Engineer: The target is a putative quinol monooxygenase from Bacteroidota.

Target sequence: MPIYLTAVIKSKADYRDEVRETLLNLVTESRKEAACLQYDLYQDDTDPNVFVFQEIWESREALEEHNRQPYLRAFVASFDKLQHDPEVYLTQPIAKAA

Starting nanobody, numbered sequentially: QVKLEESGGGSVQTGGSLRLTCAASGRRDGLLFTGWFRQAPGKEREFVSGIQYDGRVIGYADSVKGRFTISRDNAKNTVDLQMNSLKPEDTAIYYCAAYFVRIEPGRLIYDRYWGQGTQVTVSS

Computed backbone of the complex, before any changes:
């Protein structure tokens, strides 16, 4: 059963460019994972320190494998550059597919 | 839960070497990495290096690349930081840390465990 994940990431102002580059690398590497169905990054249109991921994974096992990847763990090691830890929500679609 | 004990800190002159050891025990489920952070006087704590249980290094801070090497010994459950060519700027309290992730209903949560820290002082 697919896993839908939304993550909100708020960088400290002094680290915004470095954080953005880290997040873009996550997009590049995560999309290479065969079980990654969606991995999209957005920036808030008024606060440039705020970033949002919209992700879909084939399964819980796929998400667990993603969490084991070195590039994801390197991002986790950089959380001190964020205003706080990312807010990560595991969700389900509630609107029926057309 | 998780216990982390650092050893190997001390005082050394510029250009010297030290080896820090972190002995870990307890939980391993959800472990992302074990590694080292440091905090110099008047500064925020910063990442130095981390290593996965399978031995892959997750990274080094730019300021220590080429001088510091992280390694682990799974039989002893230790993580070492070999620090060569030390500079006065490396003076800090070095903390061993272990980062975990857990999946709860509707949420993904990150947990951290910290050692007590060990002082490294590099004199001119």
């Amino acid at each position: 059963m697919p896993i839908y994940l939304t993550a909100v990431i708020k960088s400290k102002a002094d680290y915004r460019d470095e954080v953005r580059e880290t997040l873009l690398n996550l997009v590049t590497e995560s999309r290479k994972e065969a079980a990654c169905l969606q991995y999209d990054l957005y920036q808030d249109d008024t606060d440039p320190n705020v970033f949002v991921f919209q992700e879909i994974w084939e399964s819980r096992e796929a998400l667990e494998e993603h969490n084991r990847q070195p590039y994801l763990r390197a991002f986790v090691a950089s959380f001190d550059k964020l205003q706080h830890d990312p807010e990560v929500y595991l969700t389900q679609p509630i609107a029926k597919a057309a | 839960q998780v216990k982390l004990e650092e050893s190997g800190g001390g005082s050394v002159q510029t250009g010297g070497s030290l080896r820090l050891t972190c002995a870990a025990s307890g939980r391993r489920d959800g472990l992302l990495f074990t590694g080292w952070f440091r905090q110099a006087p008047g500064k925020e704590r910063e990442f130095v290096s981390g290593i996965q249980y399978d031995g892959r290094v997750i990274g080094y801070a730019d300021s220590v690349k080429g001088r510091f090497t992280i390694s682990r010994d799974n039989a002893k459950n230790t993580v070492d930081l070999q620090m060569n060519s030390l500079k006065p700027e490396d003076t800090a309290i070095y903390y061993c840390a272990a980062y975990f992730v857990r999946i709860e209903p509707g949420r993904l949560i990150y947990d951290r465990y910290w050692g007590q820290g060990t002082q490294v002082t590099v004199s001119s």

Analyst: All structures and binding outcomes here are computational predictions, and none has been measured.

Engineer: The first round edits the nanobody from R to F at position 56, in CDR2, and I to Y at position 103, in CDR3. The old residues rest against the target's P70 and R60, respectively. What happens?

Analyst: The modelled interaction gets stronger, making this the current lead. F56 stays on P70, while Y103 lies against the target's L63 and E64 and hydrogen-bonds to N67. An aromatic ring plausibly suits proline, and tyrosine adds a polar tip, but this round cannot divide the credit.

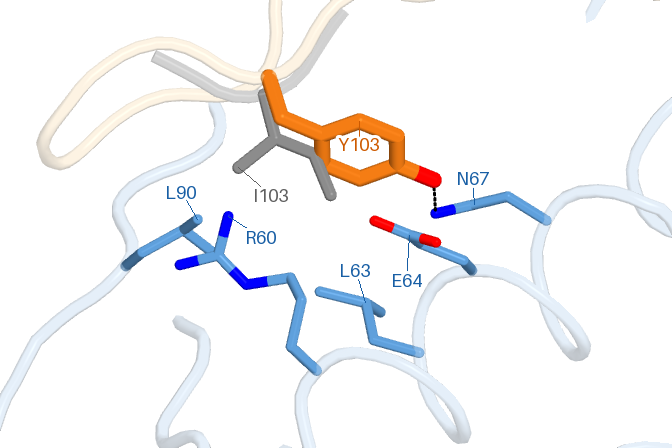
I to Y at position 103 near target R60, L63, E64 and N67, with the old side chain gray, the new orange and target residues blue. In every panel, a dashed line is a polar contact in that particular model; the description keeps to bonds found in a majority of the models.

Engineer: Next come F to N at position 33 and Y to Q at position 103. F33, in CDR1, covers the target's V76 and A77, and Y103 has those new contacts.

Analyst: The modelled interaction gets much weaker, with no reliable placement of the nanobody. Replacing two rings with amides probably sacrifices nonpolar contact.

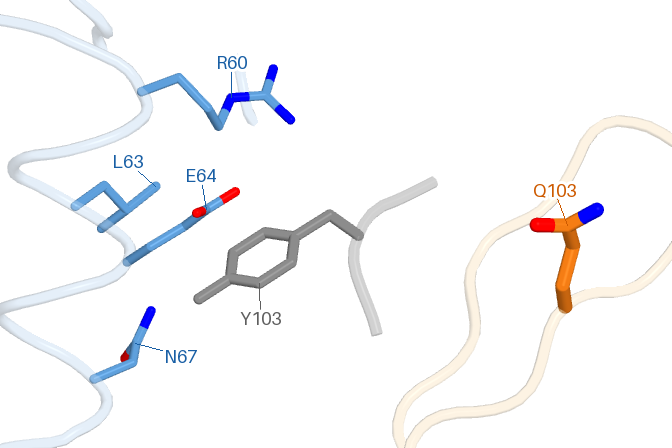
Y to Q at position 103, overlaid on the earlier pose near target L63, E64 and N67.

Engineer: What about L to V at position 108? This CDR3 leucine touches the target's V88 and shares a backbone hydrogen bond with it.

Analyst: That strengthens the modelled interaction and becomes the current lead. V108 lacks that bond but touches both V88 and L90, so a compact, branched side chain may fit this strand better. Elsewhere, the nanobody's Q52 gains a hydrogen bond to target R73, while its R45 and Y103 lose target D80 and L63, respectively.

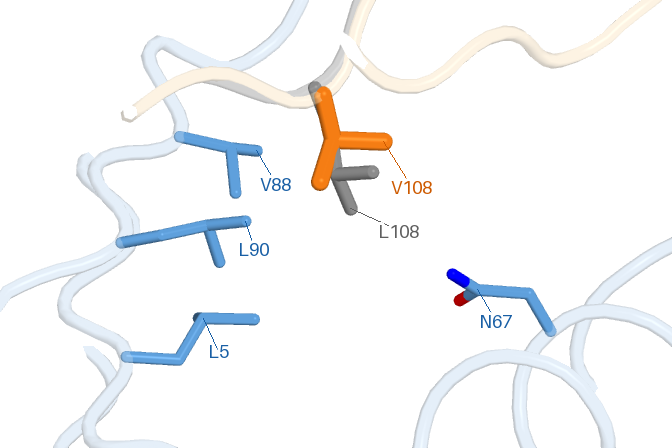
L to V at position 108 beside target V88 and L90.

Engineer: Now L to Q at position 31, Y to F at position 99 and R to W at position 107. L31 grazes the target's R73, Y99 touches V76, and R107 lies on Y89 while hydrogen-bonding to V88's backbone.

Analyst: The modelled interaction weakens sharply. Q31 and F99 keep similar contacts, and W107 keeps Y89 but loses the hydrogen bond. That loss may contribute, though no edit is isolated.

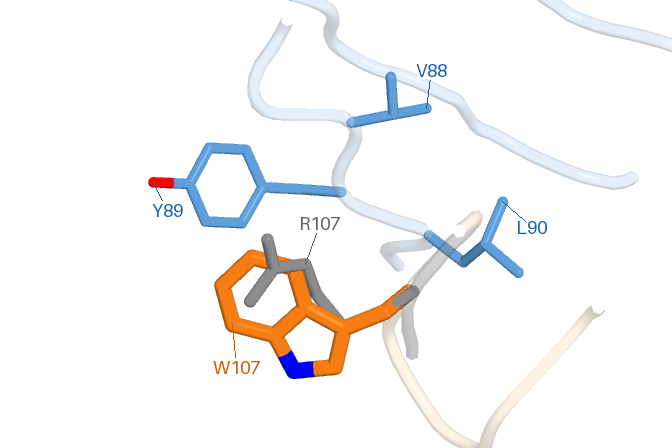
R to W at position 107 beside target V88, Y89 and L90.

Engineer: Take L to I at position 32, Y to K at position 103 and R to D at position 107. L32 touches the target's V76 and R73, bonding to R73 through its backbone. Y103 meets E64 and N67, and R107 meets V88 and Y89.

Analyst: The modelled interaction is far weaker, and no dependable pose emerges. Altered branching, an added charge or the charge reversal could each be responsible.

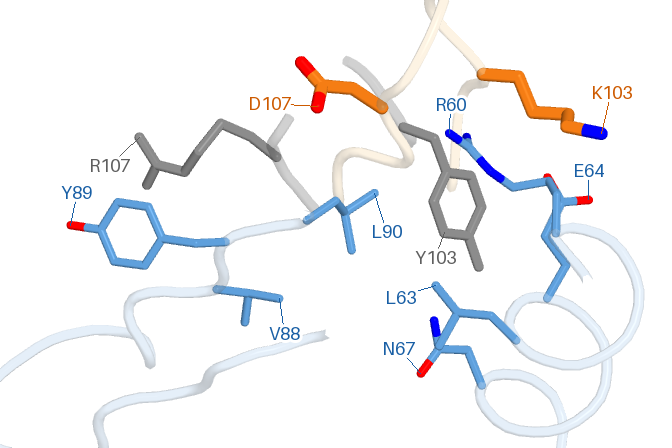
Y to K at position 103 and R to D at position 107, overlaid on the earlier pose near target E64, N67 and Y89.

Engineer: And F to R at position 56 with Y to F at position 110? F56 sits on the target's P70, and Y110 on V76 and F79.

Analyst: The modelled interaction gets weaker. F110 keeps both contacts, but R56 only brushes P70. That hints that proline prefers a ring there, without proving it.

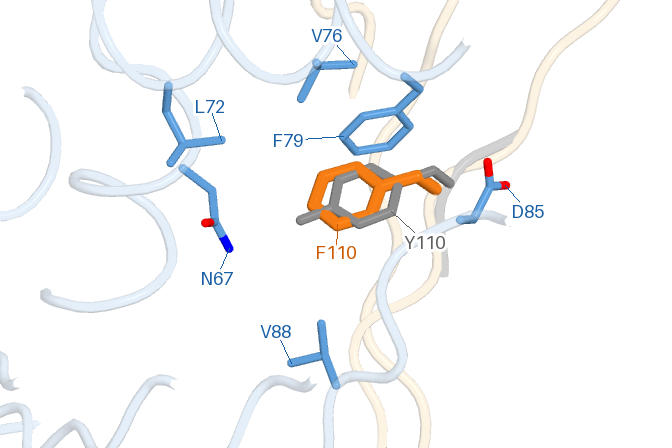
Y to F at position 110 beside target V76 and F79.

Engineer: Consider I to G at position 58, R to M at position 107 and R to G at position 112. I58 leans on the target's R73, R107 meets V88 and Y89, and R112 forms a salt bridge with D85.

Analyst: A large weakening of the modelled interaction follows, leaving the pose uncertain. The glycines remove side chains and two positive charges disappear, so several anchors probably go together.

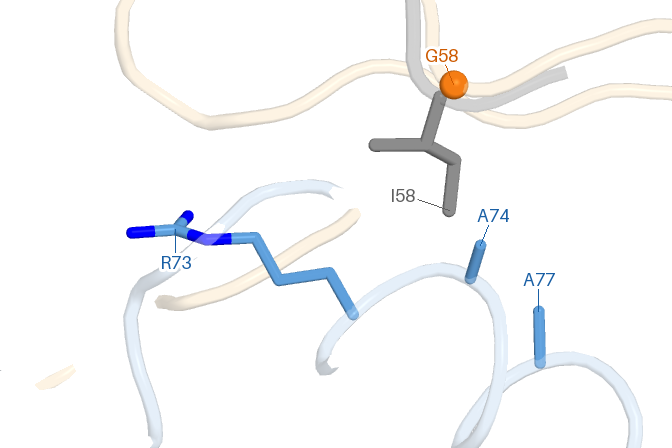
I to G at position 58, overlaid on the earlier pose near target R73.

Engineer: How about F to L at position 56 and R to T at position 112, which contact the target's P70 and D85, respectively?

Analyst: The modelled interaction again gets much weaker, without a trustworthy pose. Threonine cannot form the salt bridge and leucine lacks the flat ring; either might matter.

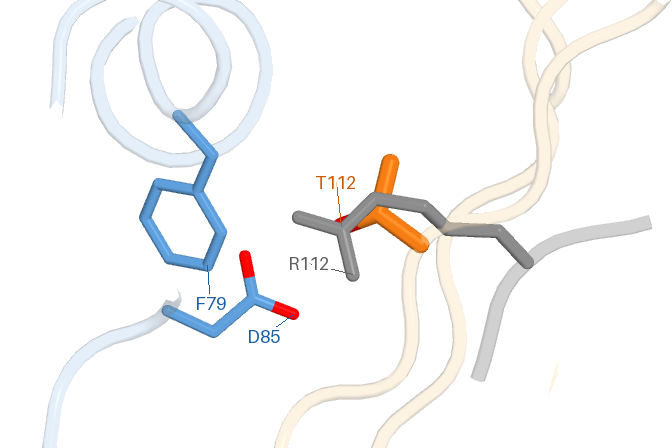
R to T at position 112 near target F79 and D85.

Engineer: Then L to D at position 31 and Y to V at position 99? L31 skims the target's R73, and Y99 rests on V76.

Analyst: The modelled interaction is essentially unchanged, so the current lead stays. Both new residues hardly reach those partners, while the nanobody's R45 and R112 gain salt bridges to target D80. The ring at 99 seems dispensable, or its loss is offset.

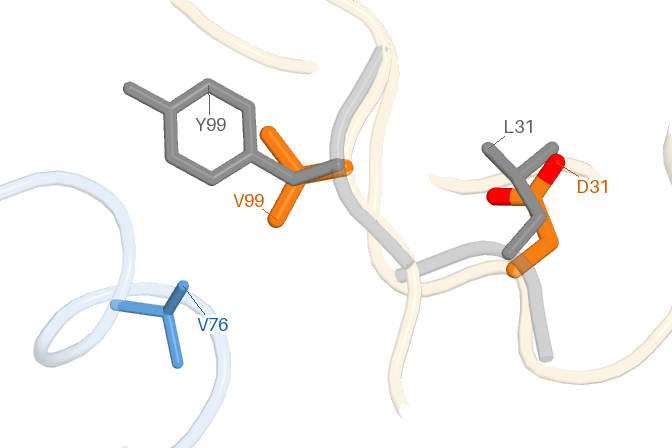
Y to V at position 99 and L to D at position 31, with target V76.

Engineer: Next, L to Y at position 32, R to M at position 107 and Y to F at position 110. L32 contacts the target's R73 and V76, R107 contacts V88 and Y89, and Y110 contacts V76 and F79.

Analyst: The modelled interaction becomes much weaker. Y32 adds a hydrogen bond to target N67's backbone and F110 holds its contacts, but M107 merely grazes L90. The nanobody's G106 loses its backbone bond to L90, and V108 leaves V88 and L90. Losing the strand probably outweighs the new bond.

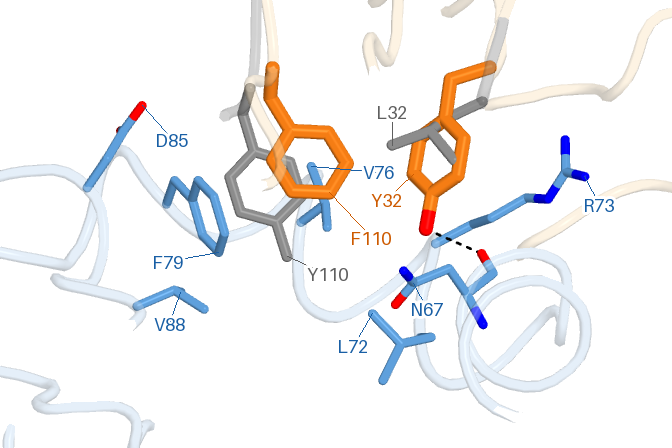
L to Y at position 32 and Y to F at position 110 near target N67, R73, V76 and F79.

Engineer: What of L to A at position 32, G to L at position 106 and Y to F at position 110? L32 and Y110 share the target's V76, and G106 pairs with L90, backbone to backbone.

Analyst: The modelled interaction weakens greatly, with no credible pose. Alanine offers less nonpolar surface, and leucine may hinder a backbone shape that glycine allows.

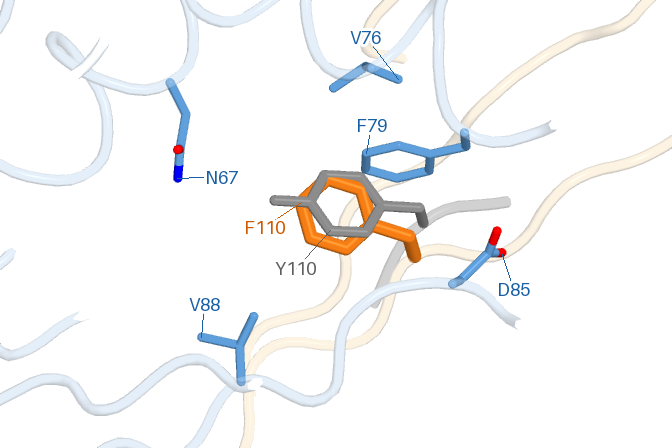
Y to F at position 110 near target V76 and F79.

Engineer: Now D to F at position 29 and Q to S at position 52. D29 has no lasting target contact, while Q52 lies against the target's R73 and hydrogen-bonds to it.

Analyst: The modelled interaction ends up far weaker. Neither new residue holds the target, the pose moves, and the nanobody's L32 loses R73 and V76. Serine may be too short to replace glutamine, though F29 could also disturb CDR1.

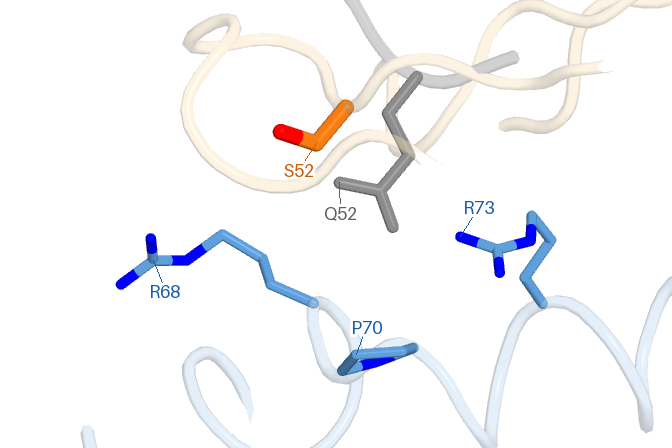
Q to S at position 52 near target P70 and R73.

Engineer: Suppose we take F to I at position 33 and R to A at position 107. F33 covers the target's V76 and A77, and R107 meets V88 and Y89.

Analyst: That makes the modelled interaction much weaker and the placement unreliable. Keeping position 33 nonpolar may be insufficient, or losing arginine may do the damage.

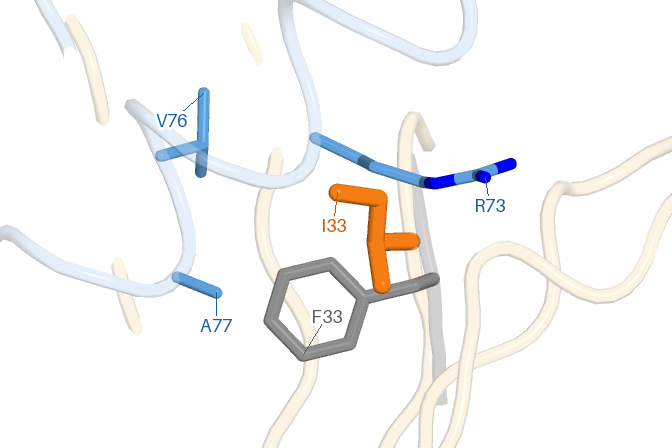
F to I at position 33 near target V76 and A77.

Engineer: And I to W at position 58, G to W at position 106 and Y to F at position 110? I58 touches the target's R73, G106 bonds to L90, and Y110 touches V76 and F79.

Analyst: The modelled interaction is much weaker, and no pose is convincing. Two bulky tryptophans could crowd the interface.

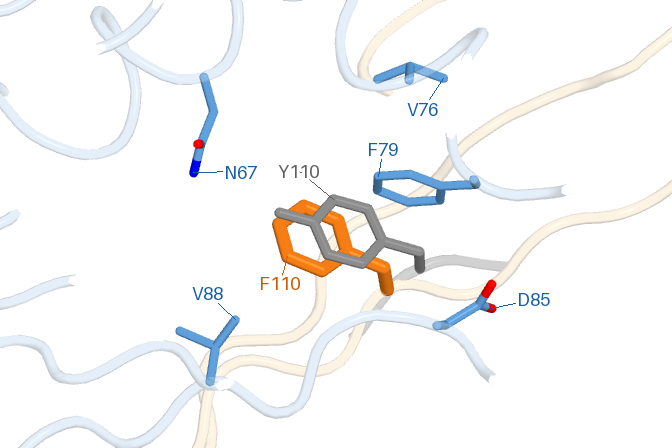
Y to F at position 110 with target V76, F79 and V88.

Engineer: Then Y to N at position 99 and R to F at position 112? Y99 meets the target's V76, and R112 pairs with D85.

Analyst: The modelled interaction weakens substantially, leaving no clear pose. Since valine was tolerated at 99, the lost charge at 112 is a suspect, although asparagine's polarity could also hurt.

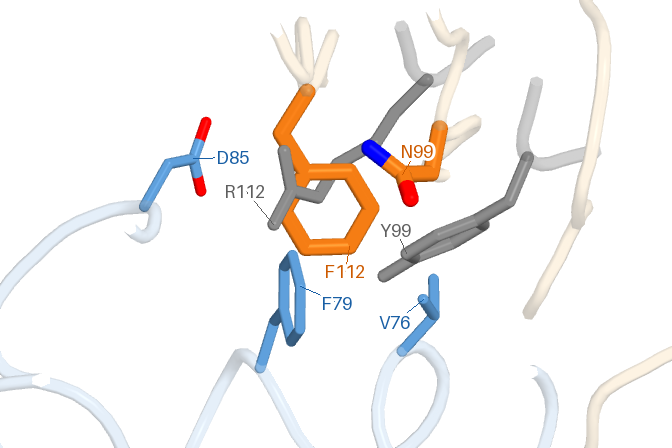
R to F at position 112 and Y to N at position 99 near target V76, F79 and D85.

Engineer: What about Y to I at position 103 alone? Y103 touches the target's E64 and hydrogen-bonds to N67.

Analyst: The modelled interaction gets weaker. I103 touches R60, L63 and E64 and bonds to R60 through its backbone, but loses N67. In this setting, tyrosine's hydrogen bond appears useful.

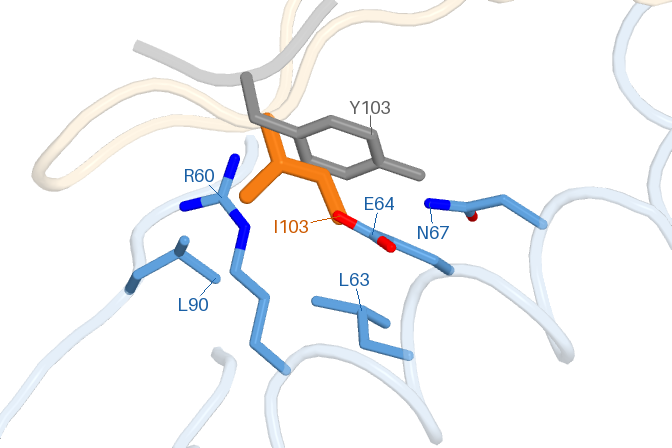
Y to I at position 103 near target R60, L63, E64 and N67.

Engineer: Now Y to A at position 99, Y to I at position 103 and Y to F at position 110. Y99 touches the target's V76, Y103 meets E64 and N67, and Y110 covers V76 and F79.

Analyst: The modelled interaction gets stronger, and this becomes the current lead. A99 scarcely reaches V76, I103 touches R60 and L63, and F110 adds target L72. The nanobody's V101 gains contact with N67, V108 regains its backbone bond to V88, and R45 bridges to D80. Shrinking position 99 may let F110 settle into the nonpolar patch. Since I103 alone hurt, the gain seems to depend on its companions.

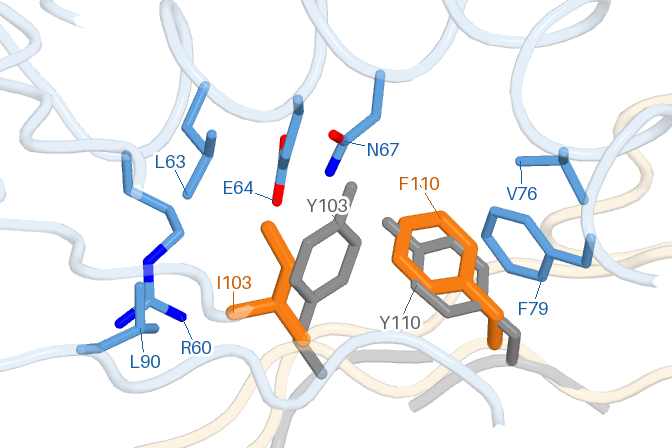
Y to I at position 103 and Y to F at position 110 near target R60, L63, V76 and F79.

Engineer: How does R to Y at position 107 fare? R107 now only brushes the target's V88 and L90.

Analyst: The modelled interaction gets much weaker. Y107 grazes V88, Y89 and L90, and the nanobody's F110 loses L72. Such faint contacts don't explain so large a change.

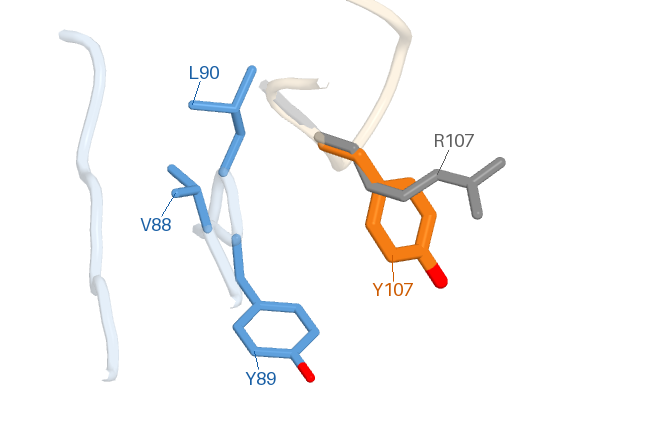
R to Y at position 107 beside target V88, Y89 and L90.

Engineer: And V to L at position 108? V108 touches the target's V88 and L90, with a backbone bond to V88.

Analyst: That weakens the modelled interaction. L108 keeps V88 and the bond but trades L90 for L63, and the nanobody's F110 loses L72. Valine is favored in both settings, probably through a closer fit.

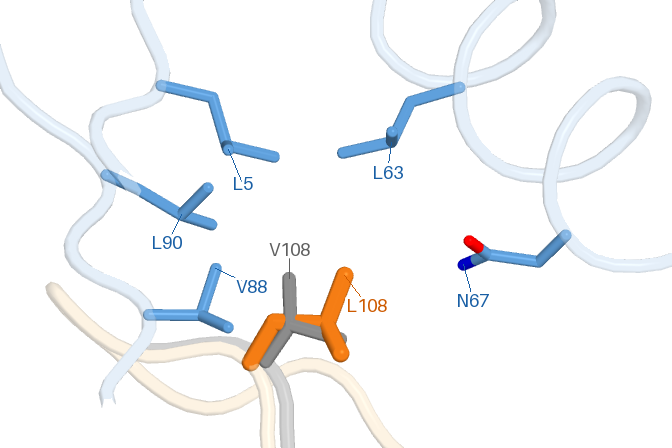
V to L at position 108 near target L63, V88 and L90.

Engineer: Which design is best overall?

Analyst: The current lead, which carries F56, A99, V108 and F110, with position 103 back at isoleucine. Its modelled interaction is much stronger than the starting design's, and its interface is confidently predicted.

Final sequence: QVKLEESGGGSVQTGGSLRLTCAASGRRDGLLFTGWFRQAPGKEREFVSGIQYDGFVIGYADSVKGRFTISRDNAKNTVDLQMNSLKPEDTAIYYCAAAFVRIEPGRVIFDRYWGQGTQVTVSS

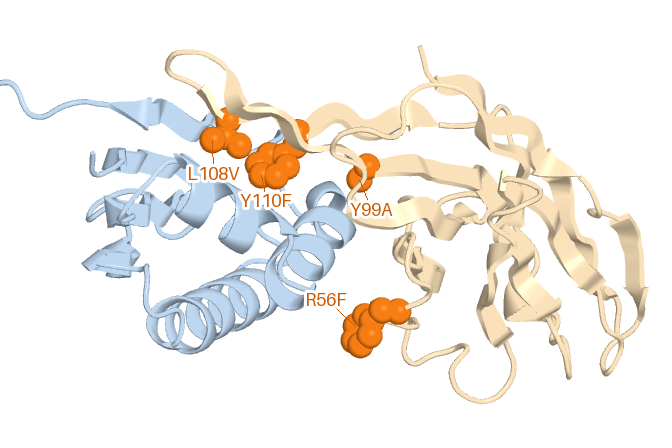
The final complex, with the target pale blue, the nanobody pale orange and side chains that differ from the start as orange spheres.

Engineer: What does this target want from a binder?

Analyst: The predictions favor nonpolar side chains against its helices: the nanobody's L32, F33 and F110 around target V76, F56 on P70, and I58 against R73, which Q52 hydrogen-bonds. Along the target's V88 to L90 strand, they favor backbone pairing through G106 and a compact V108. The nanobody's R45 and R112 supply positive charge for target D80 and D85, and its E44 pairs with K12. Position 99 can be small, while the choice between tyrosine and isoleucine at 103 depends on the other edits.

The predictions argue against leucine at 108 and against replacing R107, despite its sparse contacts. They also discourage bulk at 106, removing the charge at 112 and changing 32, 33 or 52, though those warnings rest on combined edits.